The target is a bacterial cupin, a member of a family built around a small β-barrel. Its site consists of β-strands flanked by loops and helical segments. Every structure and outcome here is an in silico prediction from a model of the interface, and none has been measured.

Target sequence: MATHFTVPHAHFTTGMSVYPVGEGAPMHKHNCDEQVTLLEGTGECEIGGVITPLAYLDSTYIPAGIFHCFRNMGTTPMRILWVYDTVRVTRTFAADGIEVEHLSPADLMGNALSQ

Starting minibinder, 75 residues: GDEDADYGEPLEFTVRFDSPEQAAAILEFLEKFARENPGLKLEYAVGNGGEIYVSVNLRGLLEFLRENFPDAEIR

This is the structural model for those sequences.
Amino acid sequence: MATHFTVPHAHFTTGMSVYPVGEGAPMHKHNCDEQVTLLEGTGECEIGGVITPLAYLDSTYIPAGIFHCFRNMGTTPMRILWVYDTVRVTRTFAADGIEVEHLSPADLMGNALSQ
Amino acid sequence: GDEDADYGEPLEFTVRFDSPEQAAAILEFLEKFARENPGLKLEYAVGNGGEIYVSVNLRGLLEFLRENFPDAEIR
Repeated sequence: MATHFTVPHAHFTTGMSVYPVGEGAPMHKHNCDEQVTLLEGTGECEIGGVITPLAYLDSTYIPAGIFHCFRNMGTTPMRILWVYDTVRVTRTFAADGIEVEHLSPADLMGNALSQ
Repeated sequence: GDEDADYGEPLEFTVRFDSPEQAAAILEFLEKFARENPGLKLEYAVGNGGEIYVSVNLRGLLEFLRENFPDAEIR
């Protein structure tokens, strides 16, 4: 899969997450709408309290402000393609309720001493 | 021993690319690396400025990216 910009002023953000077995995205919400498509493996999502199993090419739509998570319940790595309908994405984890900028420049949290 | 014993600590960085071909190679490398390392938790996205955002639970990936893509700036 090749992802590159042929449009210099994109209005949405596309990315990929790979989760090992038993892992996933913790419960969180965004400031924007999100579409998620399963590209490899199997798993489940929980969106607004409703749990739905995911198989190859299943797509979900997650409205802004709705808590959701993804979980690899299969036996191999799970890969999801996601699209946000904005270029400046925030993320609020259900666990702490703190809204942070998502997909920020490197070394902000990767080298952090924060706990 | 394991060459990449540091699973579990998230690391975030960006990788700059100069061409669609280099971007595709970096993405393919990330996907292959994840398949070869089943404990890898990886998130990546392509940004507007010719950058790939990466979040990963393995510090060793950063070093492998530097070795395999020496012309790509990593921040």

The binder's second strand pairs with a target strand: binder Leu42 and Tyr44 make backbone hydrogen bonds to target Val18 and Met16, respectively. Binder Glu43 and Ala45 rest against target Trp82, binder Tyr53 against target Leu103, and binder Thr14 against target Pro105. Binder Glu31, Arg35 and Lys41 form salt bridges with target Arg79, Glu40 and Glu23, in that order. All swaps are in the binder, and each candidate is built from and compared with the baseline, the best design so far.

How does E12F/A23V/L42I/V46A compare with the baseline in predicted affinity?

Prediction: It falls far short and is dropped. The model cannot place this candidate reliably, so its contacts are unknown. Of the replaced residues, Leu42 is the most engaged, meeting target Val18 with both backbone and side chain. A β-branched isoleucine might disturb that fit, but the swaps cannot be separated.

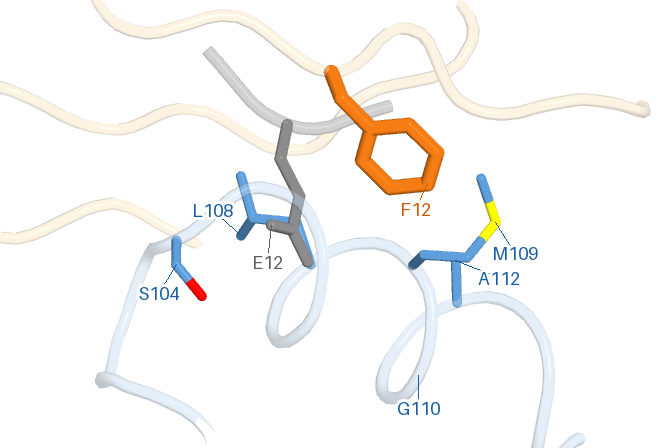
E12F near target Ser104, Leu108 and Met109, with the old side chain gray, the new one orange and target residues blue. In every panel, a dashed line is a polar contact in that particular model; some don't hold up in repeat predictions, and the text doesn't count them.

Y44K: keep or toss, going by modelled binding?

Prediction: Toss; computed binding worsens sharply. Binder Tyr44 pairs with the backbone of target Met16 and lies against that residue, whereas lysine yields no dependable complex. Aromatic rings suit methionine, so the ring probably helps hold the strands together.

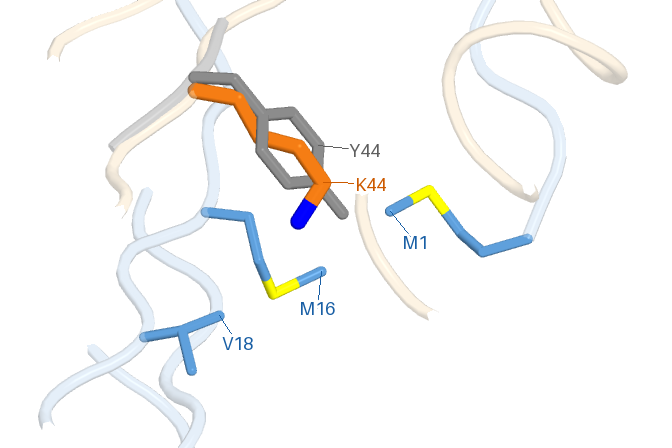
Y44K laid onto the earlier design's pose, beside target Met16 and Val18.

What is the expected binding consequence of F13Y/A24L/A45Y/V46G?

Prediction: Reduced binding is expected, so the baseline stands. Where binder Ala45 meets target Trp82, Tyr45 also reaches target Thr13 and Leu103 and hydrogen-bonds to the His102 backbone. The binder shifts, and positions 13 and 24 stay off the target. The extra contacts bring no net benefit, perhaps because the ring displaces the strand or Gly46 loosens its end.

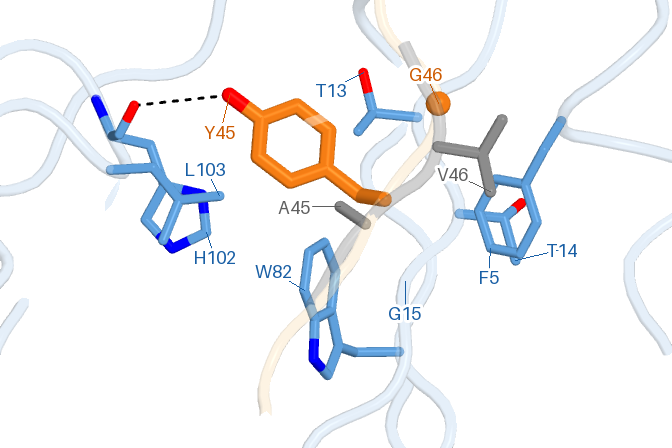
A45Y/V46G among target Thr13, Thr14, Trp82, His102 and Leu103.

How does the computed affinity of G8N/E51R compare with the baseline's?

Prediction: It outperforms the baseline, and both swaps are carried forward. Neither loop position 8 nor strand position 51 holds a lasting target contact before or after, so contacts do not explain the gain. Replacing an acid with a base may suit the target's net negative charge.

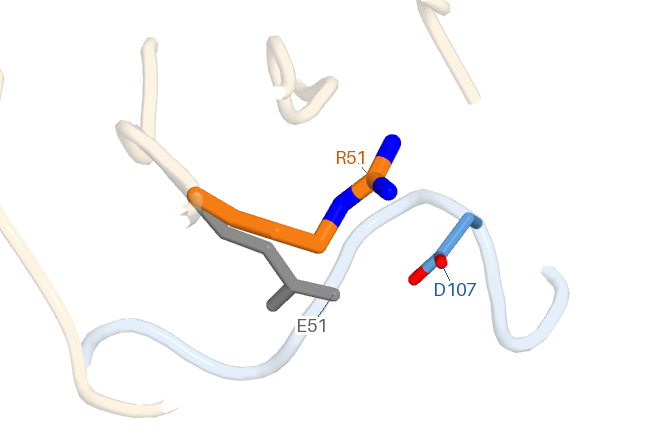
E51R with target Asp107.

E9H: keep or toss, as far as predicted binding goes?

Prediction: Either; modelled binding is about the same, and the baseline retains Glu9. This loop position stays clear of the target with either side chain, which probably explains the indifference.

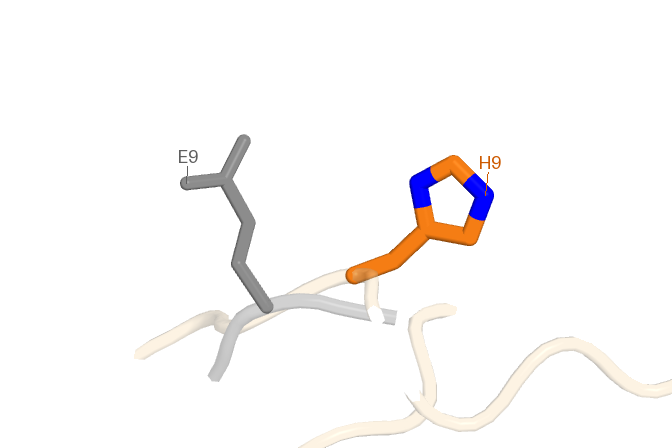
E9H, with no target residue close enough to draw.

What does G39V do to modelled binding?

Prediction: It reduces predicted binding, so Gly39 stays. Both residues only graze target Pro20 from a binder loop. Nearby, binder Pro38 gains contact with target Pro77, but binder Lys41 loses its salt bridge to target Glu23. Glycine may permit a backbone shape that valine resists on the way into the pairing strand.

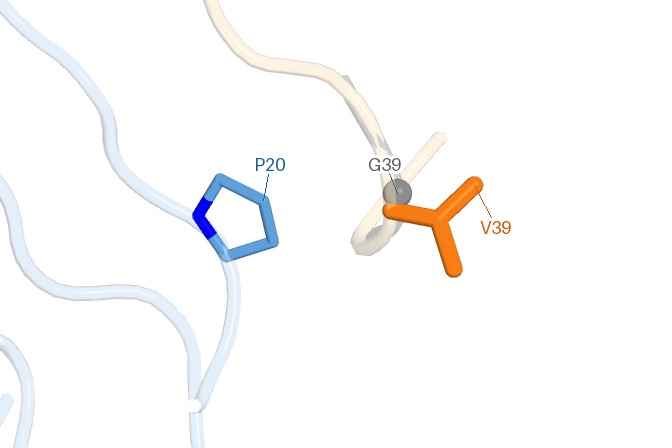
G39V beside target Pro20.

Where does T14K stand against the baseline in expected affinity?

Prediction: It falls well below and is discarded. Binder Thr14, on the first strand, sits against target Pro105 in the starting complex, and with lysine the model finds no convincing arrangement. A compact, strand-favoring residue plausibly fits beside that nonpolar ring better than a long, charged one.

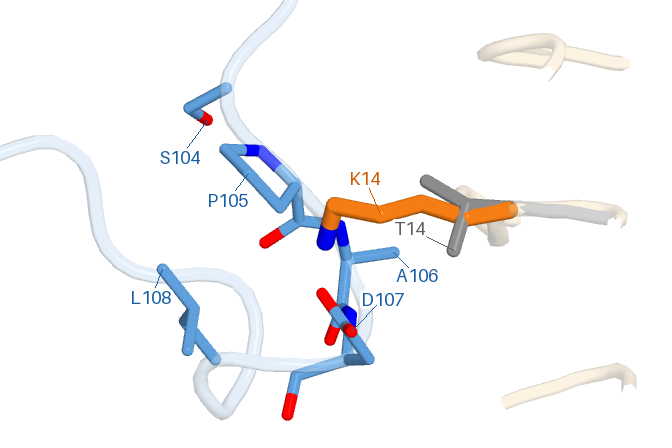
T14K laid onto the earlier design's pose, near target Pro105, Asp107 and Leu108.

D18L/N48W/R51K/R75N: keep or toss, on computed binding?

Prediction: Toss; binding is predicted to worsen. Binder loop residue Asn48 only brushes target Val87, while Trp48 leans on target Arg88 and Pro105. The binder moves, and its Glu43 gains a salt bridge to target Arg91. These gains do not explain the decline, which could involve the movement, the loss of Arg51 or the other swaps.

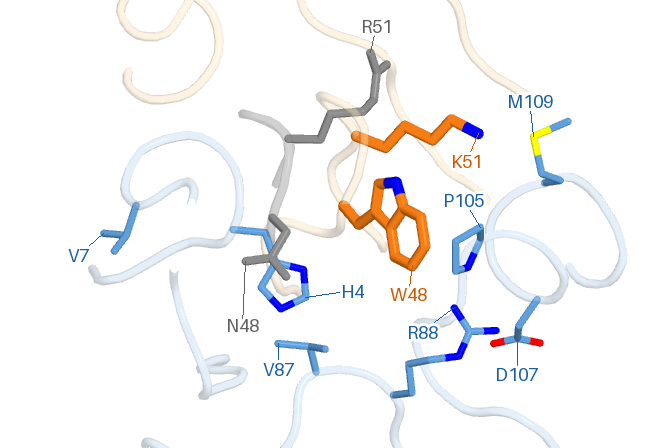
N48W/R51K near target Val87, Arg88, Pro105 and Asp107.

What is the predicted effect of E12L/D18K/S19G/E31V on binding?

Prediction: Computed binding is essentially unaltered, and the swaps are not adopted. Unlike Glu12, binder Leu12 nestles against target Leu103, Ser104 and Pro105, and helix residue Val31 meets target Arg79. Binder positions 18 and 19 remain out of contact. In the shifted complex, binder Lys41 loses its bridge to target Glu23 and binder Ala45 leaves target Leu103, so gains and losses may cancel.

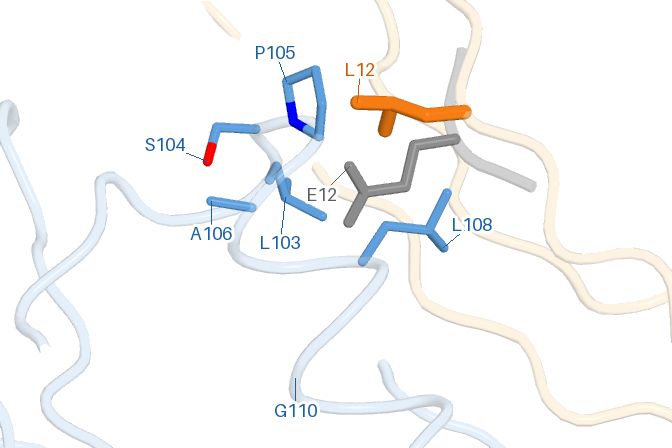
E12L beside target Leu103, Ser104 and Pro105.

How does A45V measure up to the baseline in modelled affinity?

Prediction: It falls short, leaving the baseline unchanged. Binder Val45 keeps alanine's contacts with target Trp82 and Leu103 and adds target Thr14 and Gly15. Contacts alone do not account for the loss; branching so close to the backbone may crowd the paired strands.

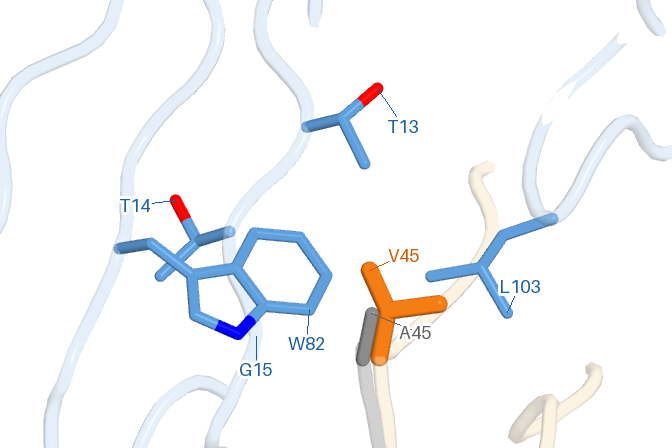
A45V among target Thr14, Gly15, Trp82 and Leu103.

E31L/L40A: keep or toss, judging by expected binding?

Prediction: Toss; modelled binding worsens greatly. Binder Leu31 settles against target Arg79, which Glu31 only skims in this baseline, and binder Ala40 loses leucine's faint touch on target Tyr19. Such small changes hardly explain the drop. Since an earlier candidate tolerates Val31, Leu40 may matter as a support for the binder's own loop, though neither swap is tested alone.

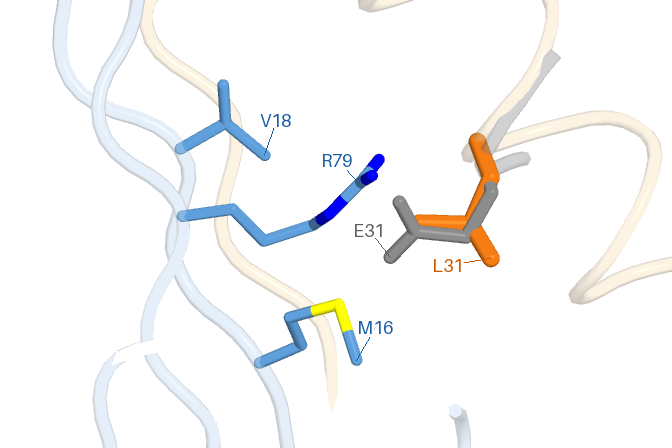
E31L near target Met16, Val18 and Arg79.

What is the computed binding consequence of E12V/P20E/V46F/Y53L?

Prediction: Enhanced binding is expected, and this candidate becomes the baseline. Binder Val46 scarcely reaches target Thr14, but Phe46 makes a backbone hydrogen bond to it, extending the strand pairing, and lies against target His4, Thr6 and Thr14. Binder Val12 covers target Ser104, Pro105 and Leu108, a largely nonpolar patch that Glu12 leaves unused. Binder Leu53 still meets target Leu103, and binder Glu20 has no stable contact. The binder also shifts, giving up some packing at positions 43 and 45. Positions 12 and 46 are plausible contributors, but neither is isolated.

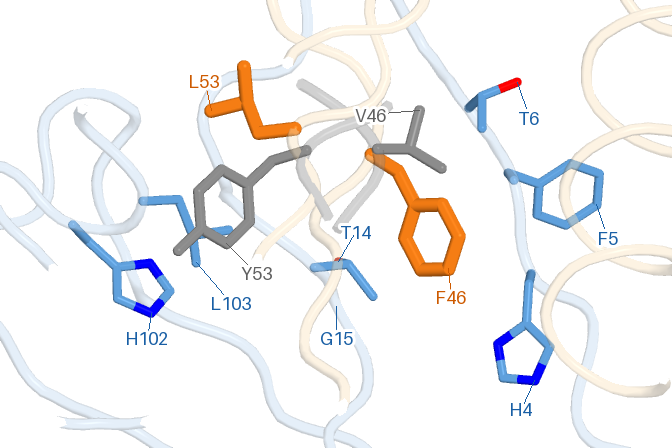
V46F/Y53L with target His4, Thr6, Thr14 and Leu103.

How does A45N compare with this baseline in predicted affinity?

Prediction: It comes out ahead, and Asn45 joins the baseline. Like alanine, it rests on target Trp82. The difference appears next door, where binder Phe46 gains target Met16 and Leu81, both good partners for an aromatic ring. Asparagine, smaller than tyrosine and lacking valine's β-branch, may let the strand's end settle more snugly, although those residues are tried on earlier baselines.

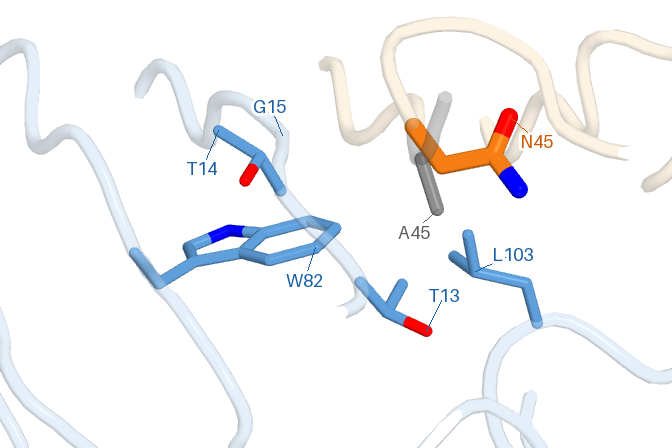
A45N near target Thr14, Gly15 and Trp82.

R35D/E43Y: keep or toss, in terms of modelled binding?

Prediction: Toss; predicted binding is much weaker. Binder Arg35 bridges from the helix to target Glu40, whereas Asp35 shares that residue's charge and loses contact. Binder Tyr43 trades glutamate's hydrogen bonds to target Ser17 and Tyr19 for packing against Tyr19 and Leu108. The binder moves, and its Ala34 leaves target Val18. Either loss of polar pairing could be responsible.

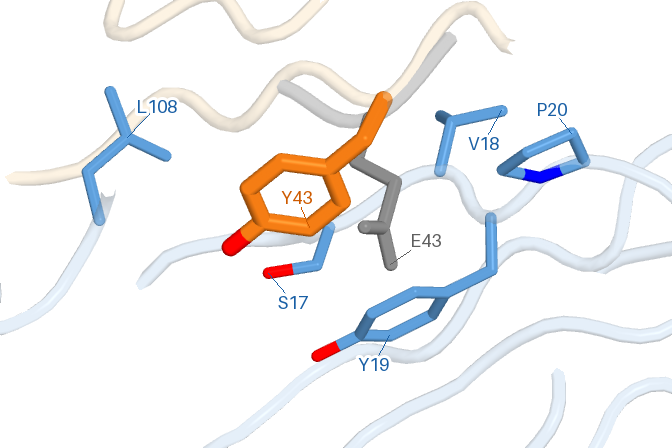
E43Y near target Ser17, Tyr19 and Leu108, with the old binder laid onto the new pose.

What happens to expected binding with E31Y/L40F?

Prediction: It is greatly reduced in the model, and the baseline holds. Binder Glu31 lightly touches target Arg79, as binder Leu40 does target Val18, Tyr19 and Pro20. With aromatic rings at both positions, no trustworthy complex emerges. Changing this pair is again costly, perhaps through the binder's own packing.

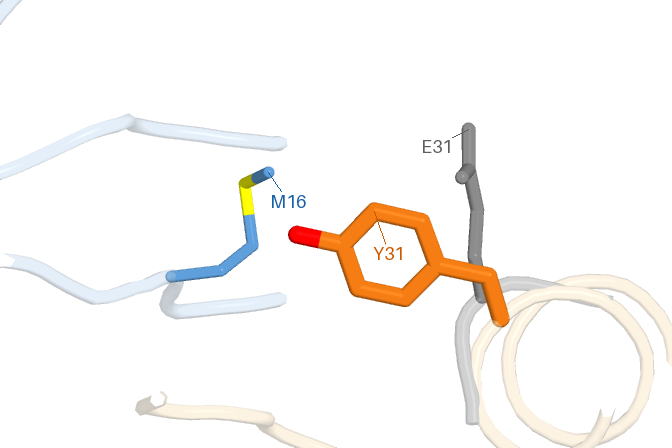
E31Y laid onto the earlier design's pose, with target Met16.

How does E20Q/R35E/P38A/F46N fare against the baseline in computed affinity?

Prediction: It falls far behind and is set aside. The model cannot settle on a placement, so only the old contacts offer clues. Binder Glu20 hydrogen-bonds to target Thr6 in this baseline, binder Arg35 pairs with target Glu40, and binder Phe46 lies against target Thr14, Gly15, Met16 and Leu81. Reversing the charge and removing the ring are likely liabilities, with their shares unknown.

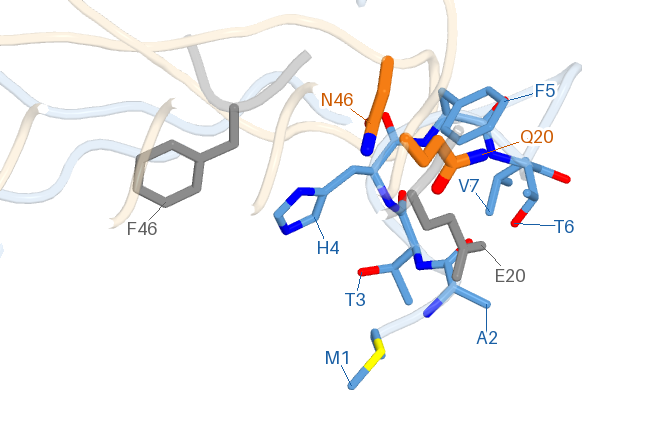
F46N/E20Q laid onto the earlier design's pose, near target His4, Phe5 and Thr6.

The best design overall is the A45N candidate, which carries G8N/E12V/P20E/A45N/V46F/E51R/Y53L relative to the start. It is predicted to bind far better than the starting design, and its interface is modelled with confidence.

Final sequence: GDEDADYNEPLVFTVRFDSEEQAAAILEFLEKFARENPGLKLEYNFGNGGRILVSVNLRGLLEFLRENFPDAEIR

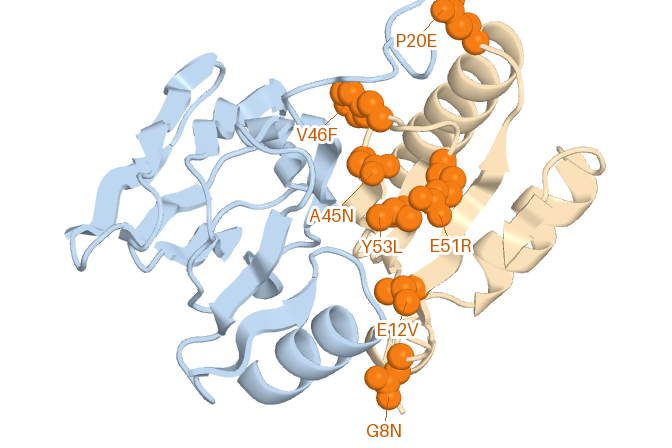
The final complex, with the target pale blue, the binder pale orange and side chains that differ from the start as orange spheres.

The predictions favor a binder that pairs strand to strand, with its Leu42, Tyr44 and Phe46 making backbone hydrogen bonds to target Val18, Met16 and Thr14. Along this stretch they favor aromatic rings at 44 and 46, asparagine at 45 against target Trp82, and probably a hydrogen-bonding glutamate at 43 facing target Ser17 and Tyr19.

Around that core, the favored design sets nonpolar Pro10, Val12 and Leu53 against the target's Leu103 to Leu108 segment. Binder Arg35 pairs with target Glu40, and binder Glu20 with target Thr6. Binder Asn8 and Arg51 are favored together, despite making no lasting contact.

The predictions argue against lysine at binder position 14 or 44 and valine at 39 or 45. Combined swaps also caution against an acid at 35, replacing Glu31 and Leu40 together, or giving up Phe46. Added contacts alone are a poor guide, since several candidates gain them while predicted binding declines.